Designing a minibinder against an Erysipelothrix DUF1307 protein

The site on this DUF1307 domain-containing protein from Erysipelothrix posed a familiar chemical problem: covering a broad hydrophobic surface while accommodating the acidic and polar groups around it. The binder was a 65-residue, three-helix protein. All structures and binding effects here are model predictions, and experiments might show otherwise.

Target sequence: MKKCIIFATLALVLLSGCTKEPEVKPQEVATQQDKVPEEKIEPVEIIENYVCKIEVPVDDIQSQVTTEYEVKGGFVTKQKTTISMDLSPIQGDSDIPVEDVIAGMNLEEIYDDNEYPGITTTAFFEGTIFTYVMSTDFEIASADDLVEIGLFNEGATDFDRKQSWIRTLMSEKQEGATCEAVQ

Starting binder: MSELERMQRWLRFAFSKIAKRMTPESAEALAERFERLYQRAEASGQSEILEVFVEVFRSRVESAQ

This is the structural model for those sequences.
Amino acid sequence: MKKCIIFATLALVLLSGCTKEPEVKPQEVATQQDKVPEEKIEPVEIIENYVCKIEVPVDDIQSQVTTEYEVKGGFVTKQKTTISMDLSPIQGDSDIPVEDVIAGMNLEEIYDDNEYPGITTTAFFEGTIFTYVMSTDFEIASADDLVEIGLFNEGATDFDRKQSWIRTLMSEKQEGATCEAVQ
Amino acid sequence: MSELERMQRWLRFAFSKIAKRMTPESAEALAERFERLYQRAEASGQSEILEVFVEVFRSRVESAQ
């Protein structure tokens, strides 16, 4: 057994042991390579944009979450999440319009600051529809701030800012989101 | 982490900032509205996000004392 040996031997690069094969193509690559096409072929970091949308049931409150992702080299570099909630059900049979209760929240004073580098939050009402927007640049925002705003779990470190797009996409789909690329 | 759990965290952060700036009377009024909705949802087993709202606005009322 075992197996380690079979696979490990595979991993032993007995195959890649490429003492073998690469050399096999020392390739006339040497063919006039002065063009150094390789040198002109820098790794191009492809930037892709995606949007995921999901309806999230919250009892009688209609809620939608829309998340826009910027992806570079397979990692999420920016995320913009928009939560939209129709709070009209909290009116109930009260004579006081829910809008009047909410007017005292003064959202524009609260959510128009840049307290957290790389993180922007905005909140507003349009009638009874509450909208909350959180934009994050993972190349700037610290893990500590991301924990404080609730995007990361307690104990996260700056290393955790490198979030795999494929895993993020699978998580979104597992939760029932519909995702699509944006031109 | 589930999308519902993530949403709960974000809303807790957002509404905690809102509640901190509300008068206790406004926070109490809003908490009572969410609590009524929560009571119905709890009876049906659908209460998770509503509990966050009740907790946040009740906490504002308690901290004002």

Each trial made one substitution in the incumbent, the best binder up to that point, and was judged against it.

The first trial changed Arg21 to Met, and the variant was predicted to bind far more weakly. Arg21, in helix 1, had rested against the target's Ile110. Methionine kept a long chain but lacked a polar tip, which may have mattered at this edge of the site. The model could not place the variant reliably.

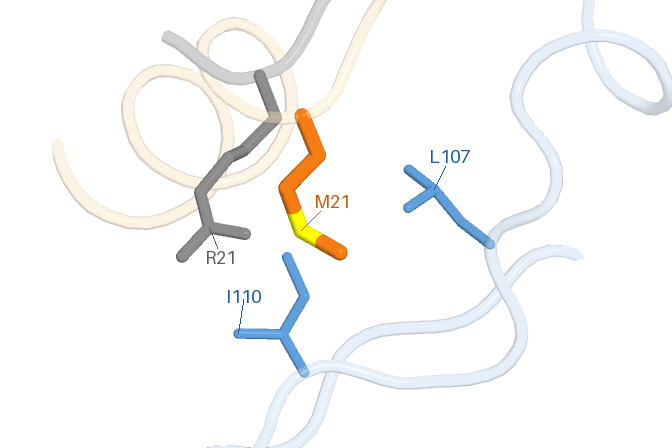
Arg21 to Met near the target's Leu107 and Ile110, with the old side chain gray, the new one orange and target residues blue. Only one of the repeated predictions is pictured each time, with dashes for its possible hydrogen bonds; the text goes by what most predictions agree on, which may be fewer bonds.

Phe13 to Arg, also in helix 1, was strongly disfavored by the calculation. The ring had lain against the target's Tyr116, Glu148 and Ile149. No dependable pose emerged, but a flexible cation was presumably a poor replacement for that flat nonpolar surface, even beside a glutamate.

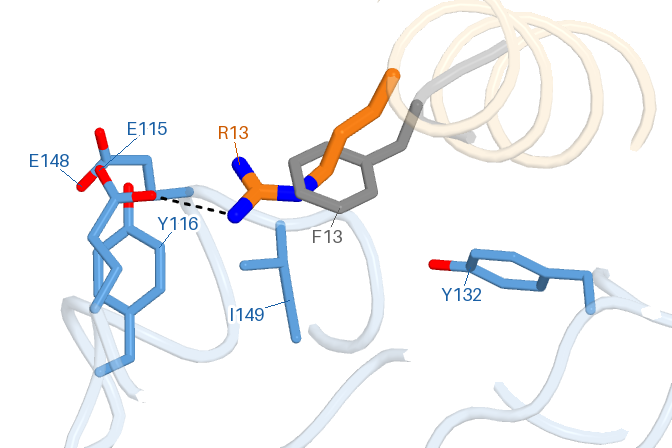
Phe13 to Arg, with the target's Tyr116, Glu148 and Ile149.

With Leu30 to His in helix 2, the design was much less likely to bind, by the model. Leucine had covered the target's Val101 and Met105, where a polar ring would probably be costly to bury. The variant's placement was uncertain.

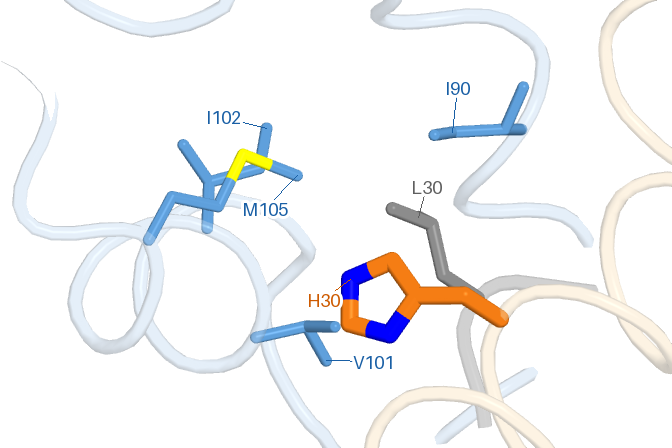
Leu30 to His, overlaid on the earlier pose, near the target's Val101 and Met105.

Gln46 to Asn was computed to be very unfavorable. This loop residue had only grazed the target's Asp59, and the shorter amide yielded no trustworthy complex. So faint a contact did not explain so large a loss.

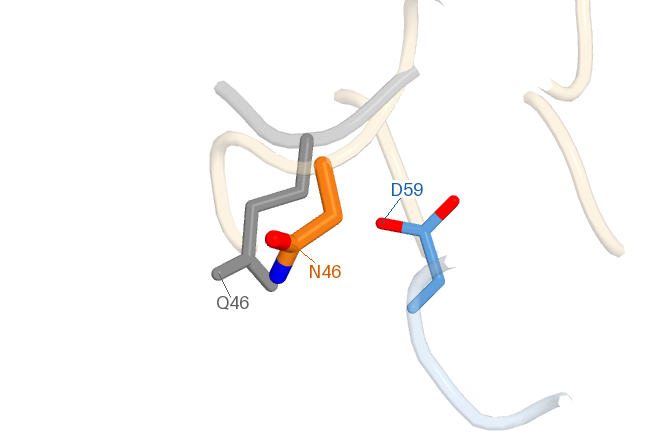
Gln46 to Asn, overlaid on the earlier pose, beside the target's Asp59.

The variant carrying Thr23 to Asp was predicted to bind more tightly and became the incumbent. Neither side chain made lasting contact with the target from this loop. Elsewhere, the binder's Glu3 no longer sat near the like charge of the target's Glu172, although some packing by Glu3 and Met7 also vanished. Relieved repulsion, or aspartate capping the start of helix 2, might have contributed.

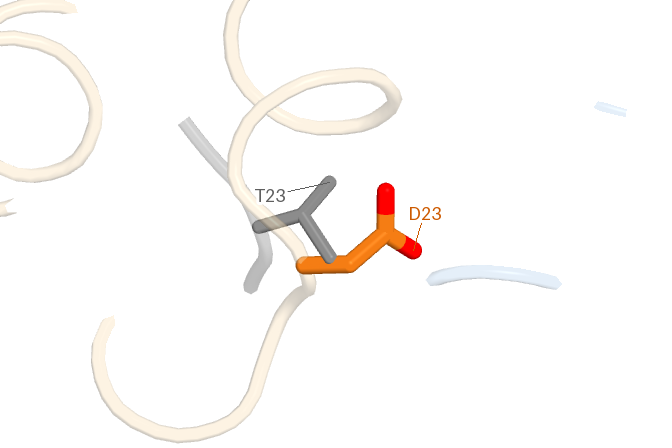
Thr23 to Asp, with no target residue close enough to draw.

Ala43 to Ser left predicted binding about the same and was not kept. This helix 2 position stayed clear of the target with or without the hydroxyl, and contacts that shifted elsewhere had no evident net effect.

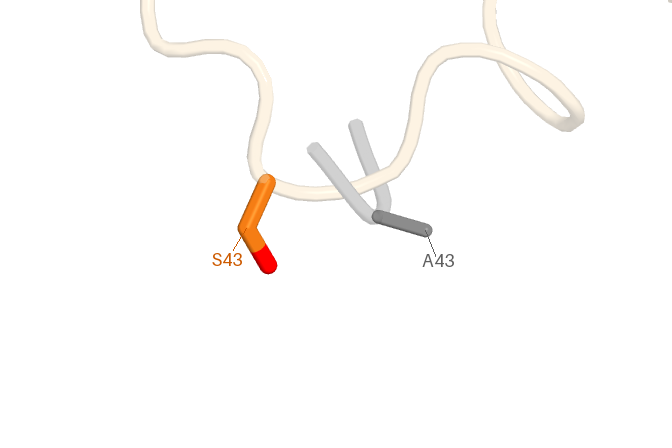
Ala43 to Ser, with no target residue within drawing range.

The calculation disfavored Arg6 to Ile in helix 1. Arginine had brushed the target's Thr9, Leu10 and Gly150, whereas isoleucine held no contact. The binder's Trp10 also lost its hydrogen bond to the Gly150 backbone, and Glu3 again approached the target's Glu172, so the cost may have been indirect.

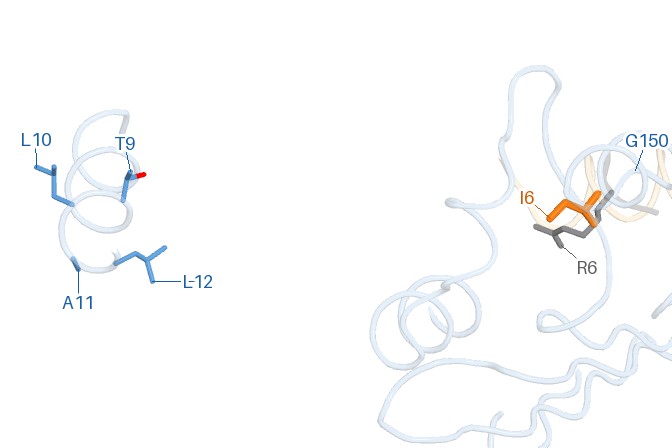
Arg6 to Ile near the target's Thr9, Leu10 and Gly150.

Shortening Ile18 to Val gave a design predicted to bind more weakly. From helix 1, valine still touched the target's Met105 and Leu107 and added Ile110. With one carbon fewer, it probably filled this hydrophobic patch less snugly.

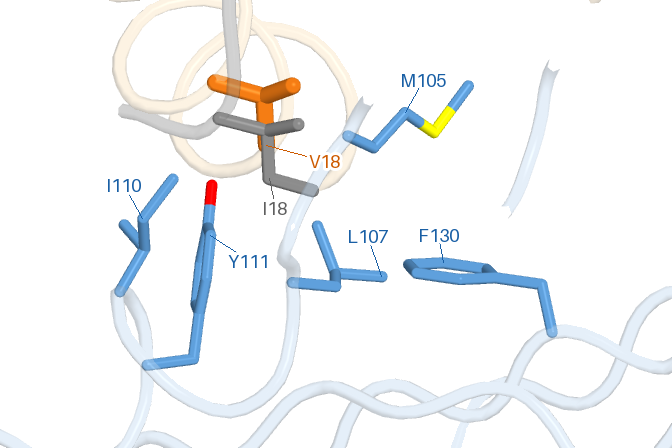
Ile18 to Val among the target's Met105, Leu107, Ile110 and Phe130.

Glu3 to Ala was computed to be favorable, and this variant became the incumbent, retaining Asp23. Near the start of helix 1, glutamate had leaned on the target's Val65. Alanine instead settled against the target's Glu175 and hydrogen-bonded to it through the backbone. Removing a negative charge plausibly eased the approach to this acidic edge. The binder's Met7 and Ile18 also gained packing, while Leu30 lost some.

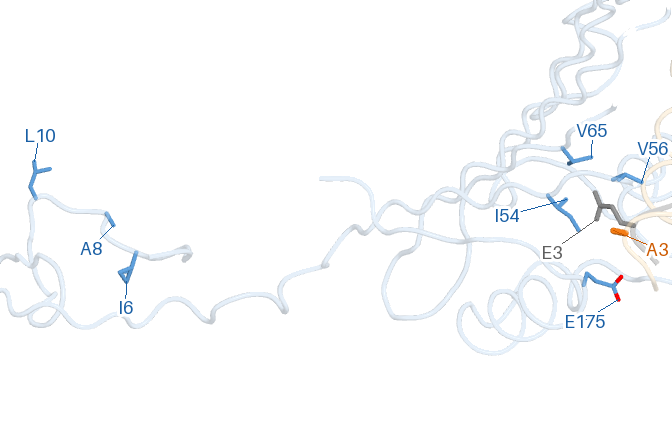
Glu3 to Ala, with the target's Ile54, Val56, Val65 and Glu175.

Phe13 to Met made the design less likely to bind, by the model. Methionine kept contact with the target's Ile149 but traded Tyr116 and Glu148 for Met134 and Gly150. The binder's Trp10 lost its packing and hydrogen bond at Gly150, and Lys17 lost a salt bridge to the target's Glu115. Together with the arginine result, this suggested that the ring's shape mattered as well as its hydrophobicity.

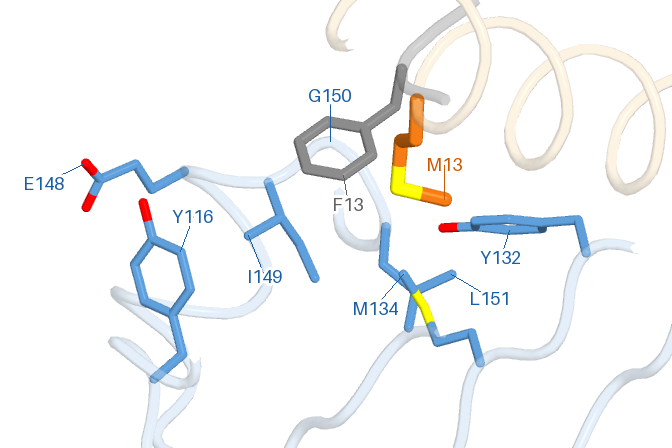
Phe13 to Met, with the target's Tyr116, Met134, Ile149 and Gly150.

Leu37 to Asn was computed to be roughly neutral, so the incumbent stood. In helix 2, leucine had lain on the target's Pro89 and Ile90, while asparagine only skimmed Ile90. That packing may have been dispensable, or offset by a new salt bridge from the binder's Lys17 to the target's Asp113.

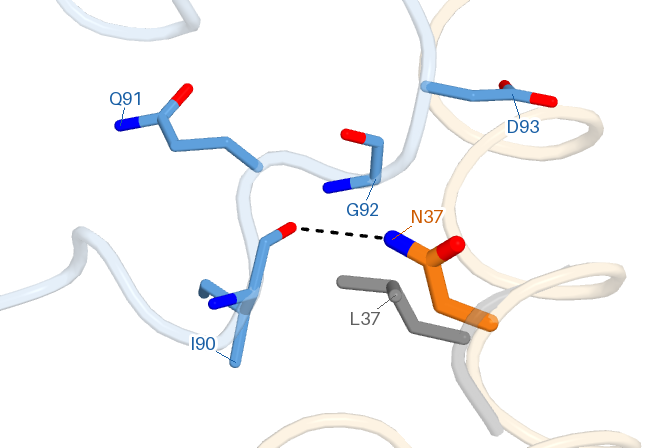
Leu37 to Asn near the target's Ile90 and Gln91, with the old binder overlaid on the new pose.

Changing Arg9 to Tyr in helix 1 was disfavored by the calculation. Arginine had hydrogen-bonded to the target's Asn153 and the backbone of Phe152. Tyrosine bonded instead to the target's Glu148 backbone and lay against Ile149 and Gly150. Its single hydroxyl apparently could not replace the several donors of a guanidinium group.

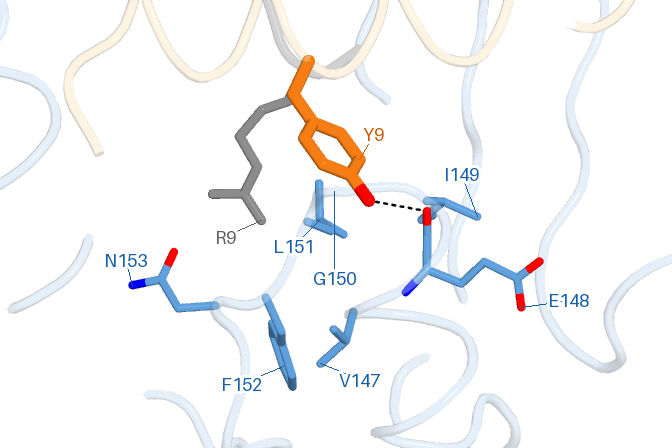
Arg9 to Tyr along the target's Glu148, Gly150, Phe152 and Asn153.

After Phe34 to Met in helix 2, the design was predicted to bind far more weakly. Both side chains touched the target's Ile90, so the local contact explained little. Farther away, some packing was gained, but the binder's Ala14 lost a backbone hydrogen bond to the target's Tyr111, and Ile18 left the target's Ile102 and Met105. The rigid ring may have helped hold the helices in position.

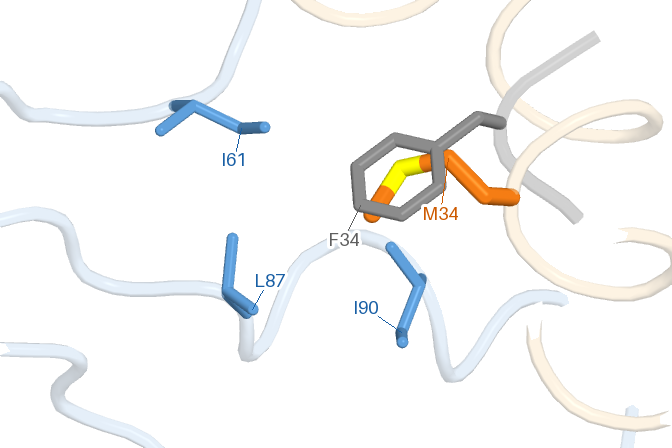
Phe34 to Met beside the target's Ile61, Leu87 and Ile90.

Arg21 to Gln made little difference to predicted binding and was not adopted. Glutamine kept the contact with the target's Ile110 and gave up Met105. Given the methionine result, polarity seemed more important here than charge, although the two trials began from different incumbents.

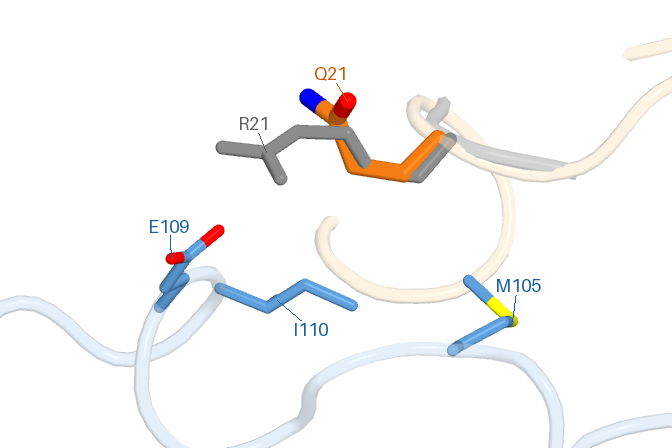
Arg21 to Gln near the target's Met105, Glu109 and Ile110.

The calculation favored Arg33 to Leu, which joined Ala3 and Asp23 in a new incumbent. From helix 2, arginine had hydrogen-bonded to the target's Gln91 and Ser94 and the backbones of Ile90 and Ile96. Leucine gave up those bonds and nestled against Ile90 and Val98. Exposed hydrogen bonds compete with water, so burying nonpolar surface may have been worth more. The binder's Lys17 also exchanged its salt bridge for a hydrogen bond to the target's Tyr111.

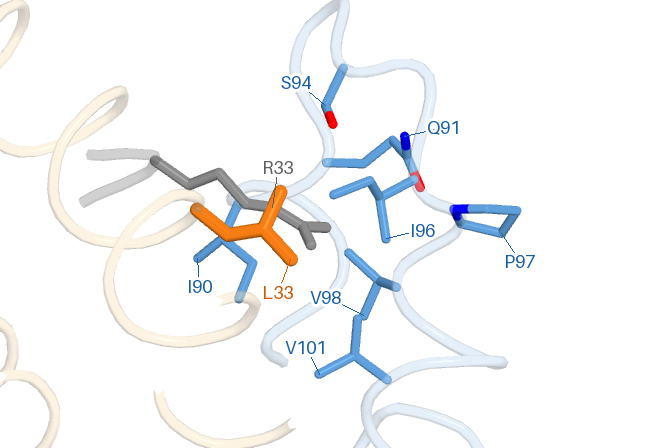
Arg33 to Leu, with the target's Ile90, Gln91, Ser94 and Val98.

Ala41 to Leu in helix 2 was computed to be unfavorable. Both residues met the target's Asp59, a charged partner with little to offer a larger hydrocarbon. The binder's Lys17 lost its hydrogen bonds to the target's Tyr111 and Thr121, suggesting that the added bulk shifted the pose.

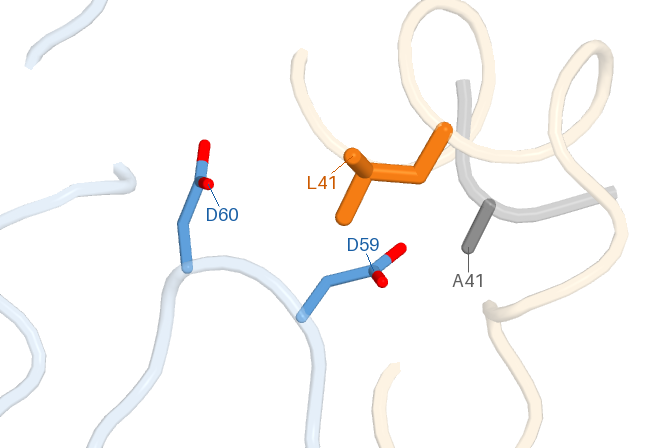
Ala41 to Leu beside the target's Asp59 and Asp60.

The best design overall combined Glu3 to Ala, Thr23 to Asp and Arg33 to Leu. It was predicted to bind far more tightly than the starting binder, with a confidently modelled interface.

Final binder: MSALERMQRWLRFAFSKIAKRMDPESAEALAELFERLYQRAEASGQSEILEVFVEVFRSRVESAQ

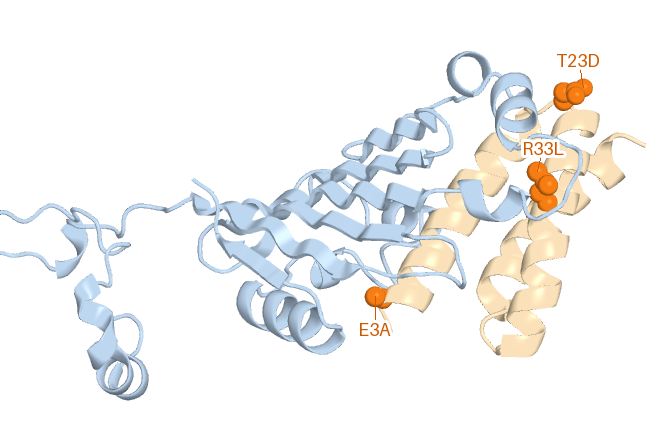
The final complex, with the target pale blue, the binder pale orange and the substituted side chains as orange spheres.

For this target, the predictions favor a hydrophobic face on helix 1. Binder Met7, Trp10 and Leu11, none of them varied, covered the target's strands around Ile83. Position 13 preferred phenylalanine against the target's Ile149, and position 18 preferred isoleucine to valine near its Leu107. On helix 2, the predictions favor leucine at 30 and 33 and phenylalanine at 34, facing the target's Ile90, Val98 and Val101, while position 37 tolerated a polar residue.

At the rim, the predictions favor arginine at binder position 9 for the target loop around Asn153, a long polar residue at 21, and alanine at 3 and 41. Hydrogen bonds from the binder's Trp10 and Lys17 also appear worth preserving, as do Arg6, Asp23 and Gln46 despite their scant contact. The calculations argue against negative charge near the target's Glu172 and Glu175, polar groups at binder positions 13 and 30, flexible replacements for the tested phenylalanines, and added bulk against the target's Asp59.